Biochemist: How does an antibody grip a surface where greasy strand side chains lie beside charged ones, a helix and exposed backbone groups? That is the problem posed by this site on a BON domain-containing protein from Paraburkholderia.

The target sequence is: MKNRYIPLLFALLAAQTLLSTTPTFAQPQAPQGASLPSLRDLKHPSPEDKQLIKAVRRKLSRTAGLNPSSVSVLAHNGIIVLTGTVPTQDEIGLATSAASQVPGVTSVIDKLTIRAPI

The starting antibody Fv is: VH: EVQLVQSGAEVKKPGESLKISCKGSGYSFTFNDMGWVRQMPGKGLEWMGDILPVIDHITYSEKFKVQVTISADKSISTAYLQWSSLKASDTAMYYCARYNSLTTRGGTILEQYWGQGTLVTVSS VL: DIVMTQTPLSLSVTPGQPASISCRSSQSLLDSLGNNDLHWYLQKPGQSPQLLIYKASNRASGVPDRFSGSGSGTDFTLKISRVEAEDVGVYYCSQDYNNVWTFGQGTKVEIK

Backbone model:
Amino acid sequence: MKNRYIPLLFALLAAQTLLSTTPTFAQPQAPQGASLPSLRDLKHPSPEDKQLIKAVRRKLSRTAGLNPSSVSVLAHNGIIVLTGTVPTQDEIGLATSAASQVPGVTSVIDKLTIRAPI
Amino acid sequence: EVQLVQSGAEVKKPGESLKISCKGSGYSFTFNDMGWVRQMPGKGLEWMGDILPVIDHITYSEKFKVQVTISADKSISTAYLQWSSLKASDTAMYYCARYNSLTTRGGTILEQYWGQGTLVTVSS
Amino acid sequence: DIVMTQTPLSLSVTPGQPASISCRSSQSLLDSLGNNDLHWYLQKPGQSPQLLIYKASNRASGVPDRFSGSGSGTDFTLKISRVEAEDVGVYYCSQDYNNVWTFGQGTKVEIK
Repeated sequence: MKNRYIPLLFALLAAQTLLSTTPTFAQPQAPQGASLPSLRDLKHPSPEDKQLIKAVRRKLSRTAGLNPSSVSVLAHNGIIVLTGTVPTQDEIGLATSAASQVPGVTSVIDKLTIRAPI
Repeated sequence: EVQLVQSGAEVKKPGESLKISCKGSGYSFTFNDMGWVRQMPGKGLEWMGDILPVIDHITYSEKFKVQVTISADKSISTAYLQWSSLKASDTAMYYCARYNSLTTRGGTILEQYWGQGTLVTVSS
Repeated sequence: DIVMTQTPLSLSVTPGQPASISCRSSQSLLDSLGNNDLHWYLQKPGQSPQLLIYKASNRASGVPDRFSGSGSGTDFTLKISRVEAEDVGVYYCSQDYNNVWTFGQGTKVEIK
């Protein structure tokens, strides 16, 4: 007569494996740790980043319907971060879209808020 | 591979402080938002707030803005959620979620990953 | 805050049949870039939430094409063309209009 034990651990593992589907959604990302920018990197932009900031600010000033006077532009290796305020919701999209069109910009991170009317 | 690993389960008493963590790897931690989501037992998801680490830009849900503190340590790719004084009603699962919304010439892209959750139990 | 209302709150589906979940927002989610800032998630039993659909109609990477999202403004729908056993869980819609997130109450989907 054969005594066969199925360890409770196998049953739990098999059940978890059969019920668990975890899709992995990896996009190409900058390597972590070795190339992570800091606030110091954004405060001391390279000559290339300074030229990109200037080009983005020029583009924003030429965008109809956009008041960029309270918008700050940060750049690092083609990534633009927009901070500060705009008067209206529509201007968030205008600023973000305009910045994305500047040659040398690869992506735009929008951190704009709406300035409350006085 | 993108991974979000949260600190382990906590059993606390009312009035105690707590700081839970979420460590991100496999992506640019600095340039991706890290959000915190509460799920009370048997209940739905509640966004608590997020941080963009590159500029320490923090947004809080109005419900939670005086109840918790969100922070990050870029040097170790870790985000934190902290209470100064826990209540029994803070008993919940807490998830971190990495997300970004990037505007490119080709449109806007959104990508998300979620941590495994940290169970916090607050009982007298 | 923008209130997100899901219907139904519970749904029992025969395998292989379609399912449809509605999400309504208390205000328009159409942003100034022309995106609808509405997202769909699945939380399978005992798991973390996972993104299914972003910006109303875009499938997240690795999500099967039986999942689709539609709608604009205030009314949005998630459809599953053929429900499979692995699709069981709670479905949430969310919005991030003006970088403030809220979730719907959730819709529990079960196999009958």

Structural biologist: It has to cover nonpolar surface while giving the polar groups partners. All the structures and outcomes here are computed predictions, with no experiment behind them. Numbering is sequential along each chain; antibody residues are marked heavy or light, and the rest are the target's.

Biochemist: What does light N99K do in CDR-L3?

Structural biologist: The asparagine only grazes D110 and L112. With lysine, the variant is predicted to bind far better and becomes the best design so far. The lysine forms a salt bridge with D110, lies against K111 and hydrogen-bonds to the L112 backbone, while a shift in pose lets heavy R105 bond to the Q101 backbone. Longer reach and a complementary charge probably explain the gain.

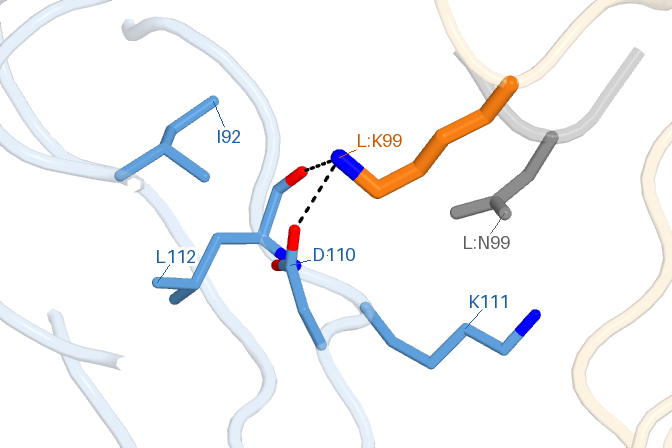
Light N99K beside D110, K111 and L112, with the old side chain gray, the new one orange and target residues blue. The close-ups each come from a single predicted structure, whose polar contacts are dashed; the text counts only contacts that most of the models share.

Biochemist: And heavy R105H, in CDR-H3?

Structural biologist: The arginine rests against Q101 and bonds to its backbone. Histidine scores below it. The ring merely brushes S100 and Q101, and is probably too short to deliver that hydrogen bond to the end of the helix.

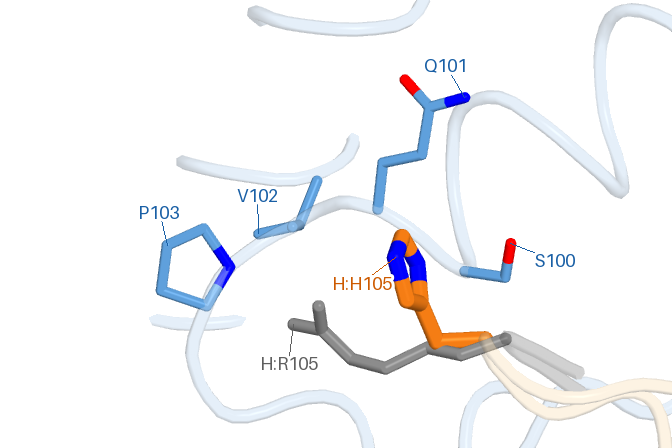
Heavy R105H near S100, Q101, V102 and P103.

Biochemist: What about light L33D + light K99G?

Structural biologist: The CDR-L1 leucine covers G93 and S97 on the helix, and the lysine holds D110 and L112. This variant is predicted to bind far worse. No reliable pose emerges, but removing a salt bridge and putting charge where leucine packed could both contribute.

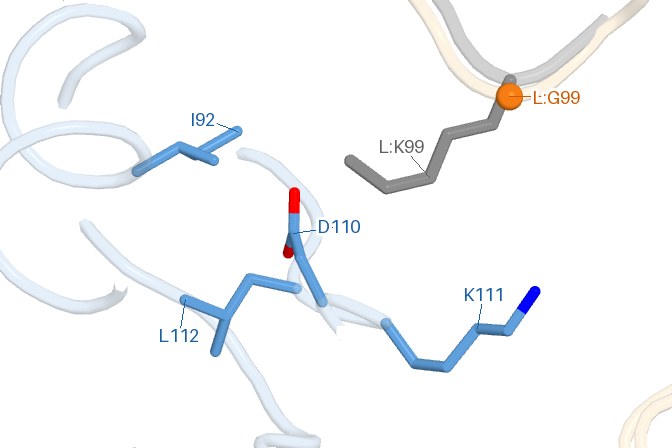
Light K99G near D110, K111 and L112, with the variant laid onto the earlier design's pose.

Biochemist: How does heavy F31I fare in CDR-H1?

Structural biologist: The phenylalanine sits among P37, H76, I79, V81 and I109. The modelled interface deteriorates with isoleucine, which meets L42 instead as the pose shifts. Hydrophobicity alone seems insufficient; a broad, flat ring probably covers this patch better than a branched chain.

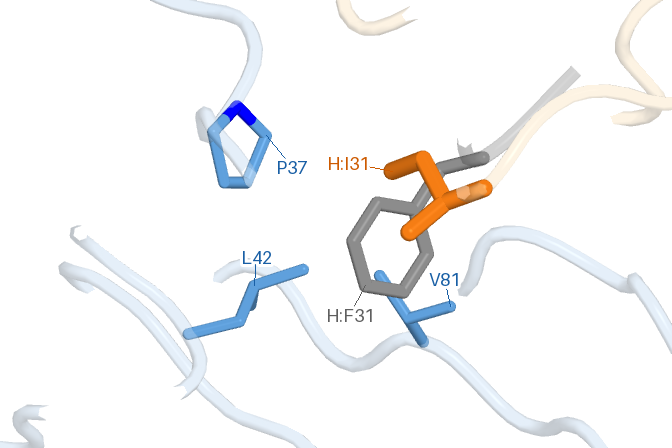
Heavy F31I with P37, L42 and V81, the old binder laid onto the new pose.

Biochemist: What happens with heavy L102F + light S32H?

Structural biologist: The CDR-H3 leucine skims S107, V108 and I109; the CDR-L1 serine touches D90 and bonds to the Q89 and G93 backbones. The pair is predicted to be harmful. Phenylalanine adds no firmer contact, while histidine lies against D90 and G93 without the serine's hydrogen bonds. Bulk beside the helix may be the trouble, though neither substitution is isolated.

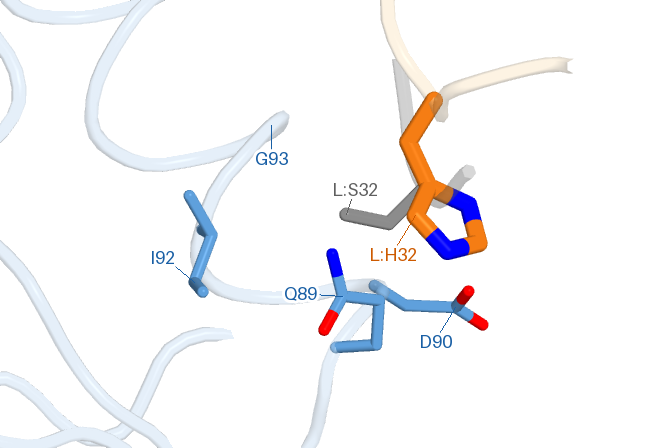
Light S32H beside Q89, D90 and G93.

Biochemist: And heavy H57V + light L33W?

Structural biologist: The CDR-H2 histidine leans on K111, and the leucine on G93 and S97. This variant scores far below the best design so far. Its placement is too uncertain to read contacts from. Tryptophan may crowd the helix, or valine may fall short of K111.

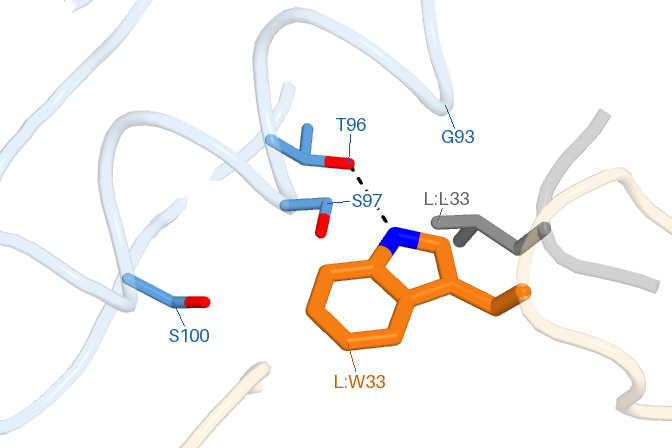
Light L33W with G93, T96, S97 and S100.

Biochemist: What comes of heavy Q112M + light S32G?

Structural biologist: The CDR-H3 glutamine hardly reaches P28, while the serine bonds to the Q89 and G93 backbones. The modelled interface improves, and both substitutions carry forward. Methionine only brushes Q27 and glycine sits lightly by the helix, but light L33 gains contact with T96 and light Y97 gains a backbone hydrogen bond to Q89. Removing the serine side chain may let its neighbours settle, although methionine could also contribute.

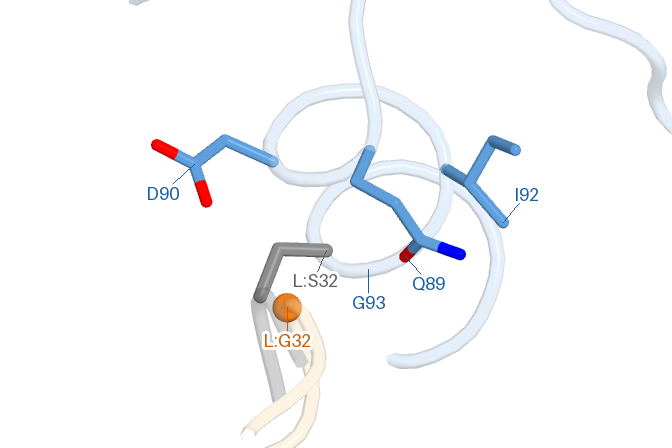
Light S32G next to Q89, D90, I92 and G93.

Biochemist: How about heavy R105Y + light K99S?

Structural biologist: In the current model the arginine lies loosely along S100 through P103, and the lysine pairs with D110 and bonds to L112. Predicted binding is far worse, with no dependable pose. Serine cannot make the salt bridge, and tyrosine may be a poor stand-in for flexible, charged arginine.

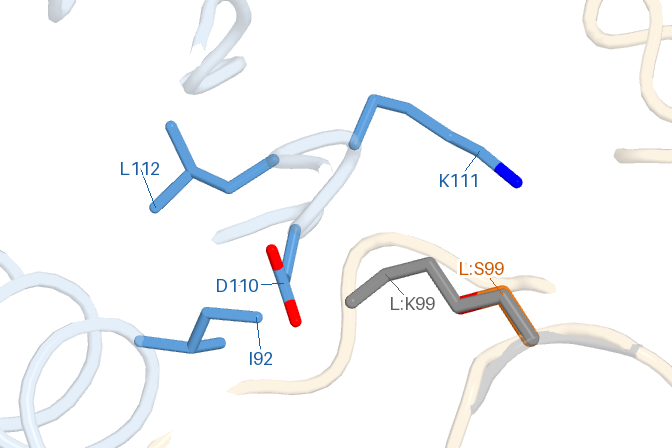
Light K99S near D110, K111 and L112, with the variant superimposed on the earlier design's pose.

Biochemist: What does heavy T108P + light Y97L do?

Structural biologist: The CDR-H3 threonine has no consistent target contact; the CDR-L3 tyrosine touches Q89 and makes a backbone hydrogen bond to it. The pair is predicted to be harmless, but brings no gain and is not kept. Proline also stays clear of the target, and leucine only grazes Q89, suggesting that the tyrosine ring contributes little.

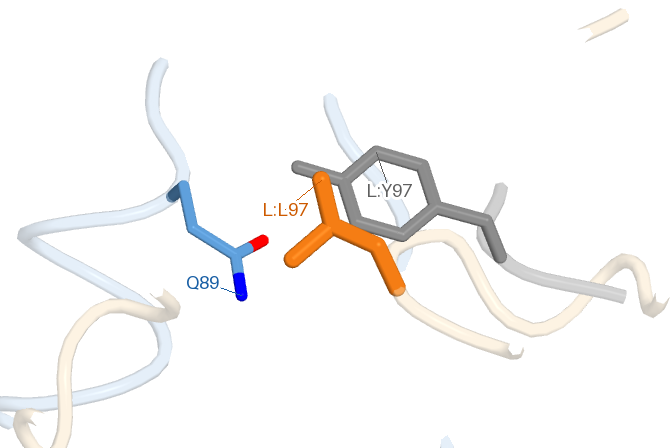
Light Y97L beside Q89.

Biochemist: And heavy T30L + heavy S101T?

Structural biologist: Both make glancing contacts, the CDR-H1 threonine with L36 and P37, the CDR-H3 serine with V108 and I109. The variant is predicted to bind better and becomes the best design so far. In a shifted pose, leucine brushes P37, L39 and L42, and the new threonine keeps the serine's neighbours. Extra nonpolar surface may suit these surroundings, but such faint contacts do not really explain the gain.

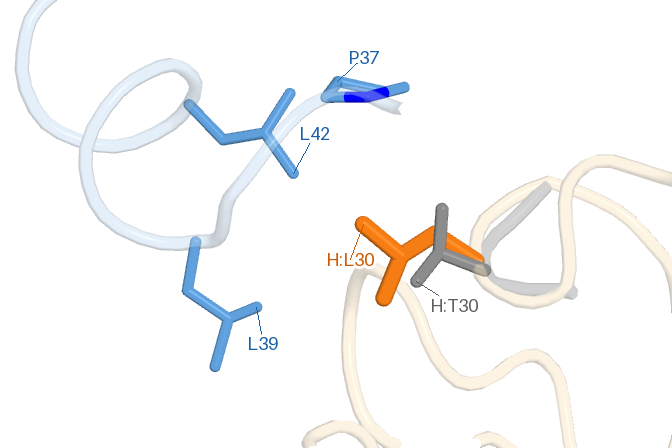
Heavy T30L with P37, L39 and L42, the old binder laid onto the new pose.

Biochemist: What about heavy Y27S + heavy E111P?

Structural biologist: The CDR-H1 tyrosine just reaches L36, and the CDR-H3 glutamate has no regular partner on the target. The modelled interface deteriorates. Serine sits against L36 and proline makes no lasting contact, while the pose moves and light Y97 loses its bond to Q89. Altered loop shape is a possible cause, but the contacts leave it unresolved.

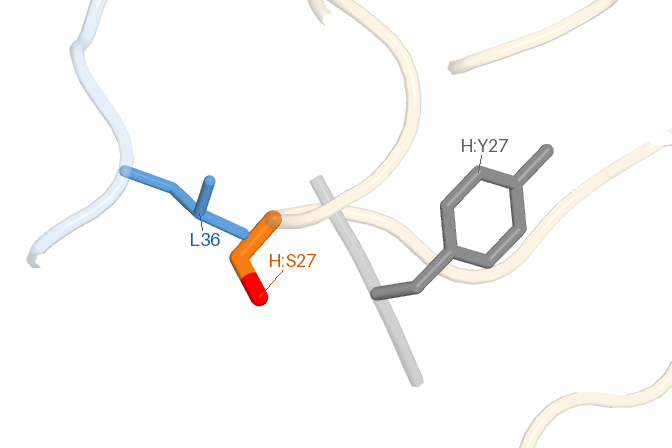
Heavy Y27S near L36, the old binder laid onto the new pose.

Biochemist: How does heavy F31Y + light D31S compare?

Structural biologist: The phenylalanine now nestles among L42, L74, H76, I79, V81 and I109; the CDR-L1 aspartate skims Q89. The variant scores below the best design so far. Tyrosine keeps much of the patch but trades L42 and L74 for P37, and serine has no stable contact. A hydroxyl may be costly in these nonpolar surroundings, though the light substitution could share the blame.

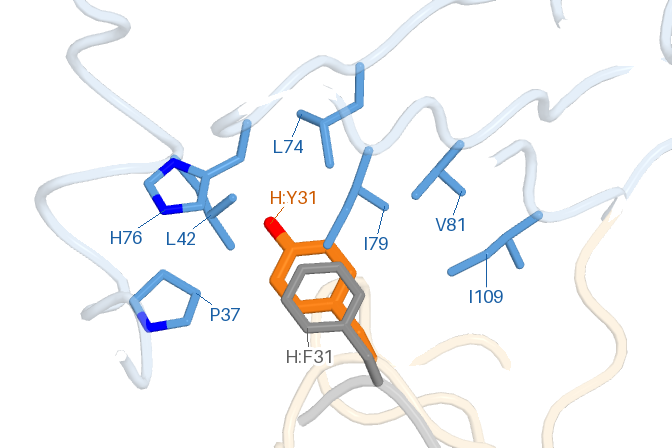
Heavy F31Y among P37, L42, L74, H76, I79, V81 and I109.

Biochemist: And heavy D33S + light Y97L?

Structural biologist: The CDR-H1 aspartate forms a salt bridge with K111, and the tyrosine contacts Q89. Predicted binding is about unchanged, so neither substitution is kept. Serine hydrogen-bonds to K111, leucine preserves the packing and backbone bond at Q89, and light N98 gains a bond to Q89. This salt bridge appears replaceable, perhaps because those hydrogen bonds compensate.

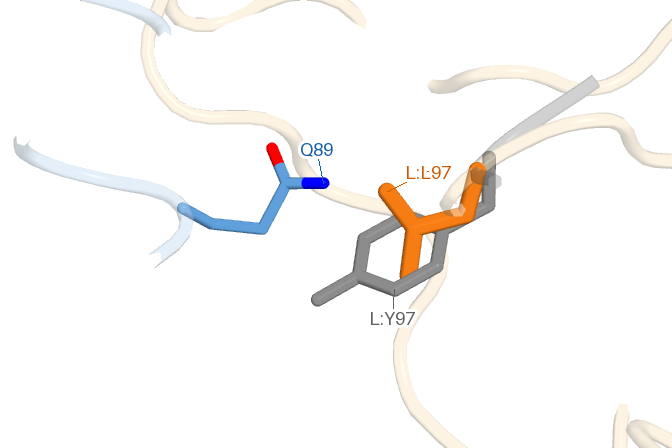
Light Y97L with Q89.

Biochemist: What does heavy I55F do in CDR-H2?

Structural biologist: The isoleucine lightly touches L74, V81 and T83. Phenylalanine is predicted to be harmful. It presses more firmly on L74 and V81, but the pose shifts and heavy F31 loses L74. The new ring may gain its contacts at the expense of a better-placed one.

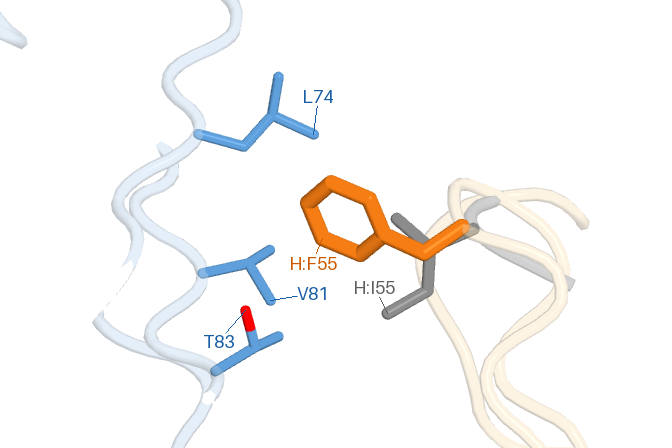
Heavy I55F beside L74, V81 and T83.

Biochemist: What happens with heavy T103W + light L33S?

Structural biologist: The CDR-H3 threonine touches T96 and bonds backbone to backbone with V108; the leucine covers G93, T96 and S97. The variant is predicted to bind worse. Tryptophan retains the threonine's contacts and adds packing against V108, but serine scarcely meets the helix and heavy L102 loses I109. Lost helix coverage is a plausible cause, although tryptophan's bulk may matter too.

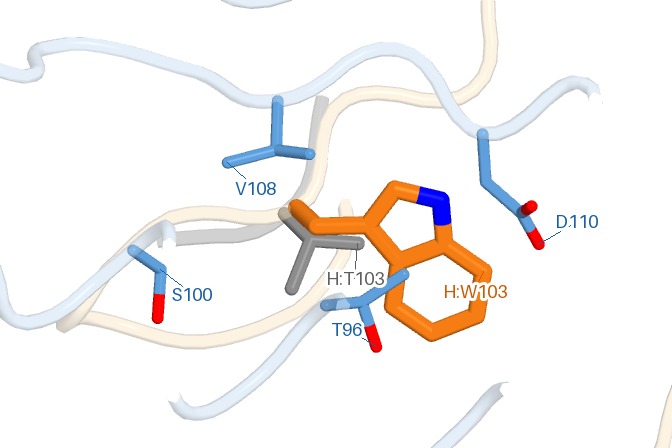
Heavy T103W with T96, S100, V108 and D110.

Biochemist: And heavy R105G + heavy E111I?

Structural biologist: The arginine lies against Q101 and bonds to its backbone, while the glutamate makes no persistent contact. The modelled interface deteriorates sharply. Glycine only grazes S100, and isoleucine finds no partner. Losing the arginine's reach would fit the histidine result, though either substitution might also reshape CDR-H3.

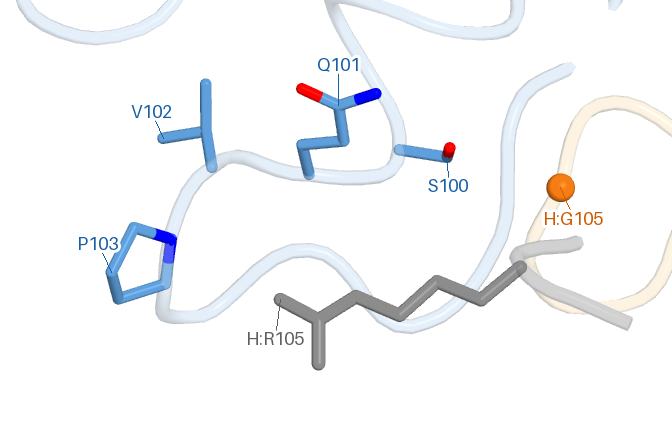
Heavy R105G near S100, Q101, V102 and P103.

Biochemist: How does heavy I55T + light G32L fare?

Structural biologist: The isoleucine skims L74, V81 and T83, and the glycine now makes a backbone hydrogen bond to Q89. The pair scores below the best design so far. Threonine rests on T83; leucine meets D90, G93 and L94 but lacks the Q89 bond, and light L33 loses G93 and T96. As with histidine there, a large residue at light 32 may disturb the fit against the helix.

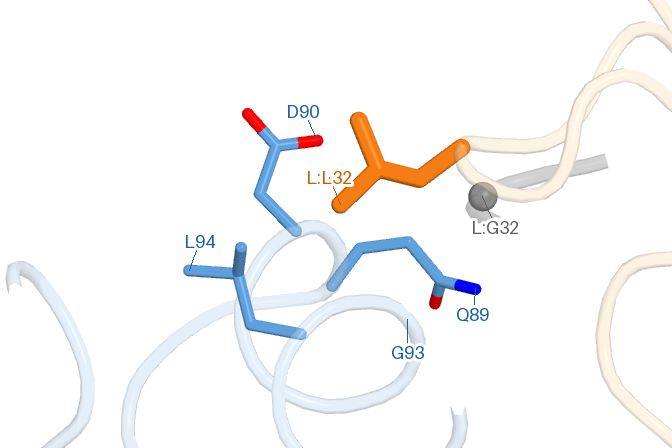
Light G32L beside Q89, D90, G93 and L94.

Biochemist: Which design comes out on top overall?

Structural biologist: The one carrying heavy T30L + heavy S101T + heavy Q112M + light S32G + light N99K. It is predicted to bind far better than the start, and its interface is modelled with confidence.

Its sequence is: VH: EVQLVQSGAEVKKPGESLKISCKGSGYSFLFNDMGWVRQMPGKGLEWMGDILPVIDHITYSEKFKVQVTISADKSISTAYLQWSSLKASDTAMYYCARYNTLTTRGGTILEMYWGQGTLVTVSS VL: DIVMTQTPLSLSVTPGQPASISCRSSQSLLDGLGNNDLHWYLQKPGQSPQLLIYKASNRASGVPDRFSGSGSGTDFTLKISRVEAEDVGVYYCSQDYNKVWTFGQGTKVEIK

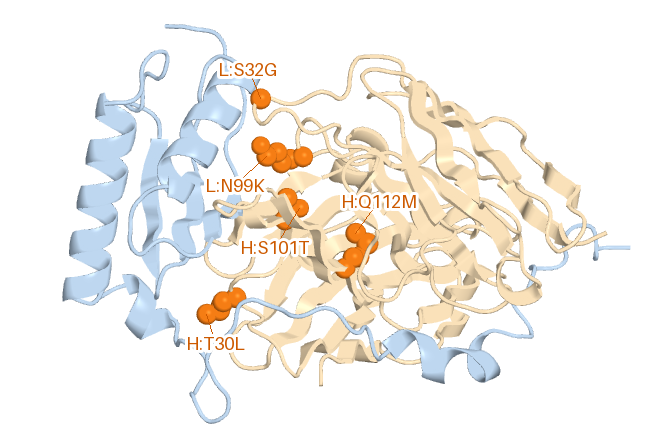
The whole final complex, with the target pale blue, the binder pale orange and side chains that differ from the start as orange spheres.

Biochemist: So what does this target want from a binder?

Structural biologist: The predictions most clearly favor lysine at light 99 to reach D110 and the L112 backbone, phenylalanine at heavy 31 for the patch around I79 and V81, and arginine at heavy 105 by Q101. Single substitutions support each of these, as well as isoleucine over phenylalanine at heavy 55.

On the weaker evidence of paired substitutions, they favor glycine at light 32 and leucine at light 33 along the helix. Heavy T103 supplies backbone pairing with V108, while heavy 33 tolerates serine and light 97 tolerates leucine. They disfavor bulk at light 32, a charged, small polar or oversized residue at light 33, and shorter replacements for light K99 or heavy R105. Added contact seems worthwhile only when it leaves the neighbouring anchors seated.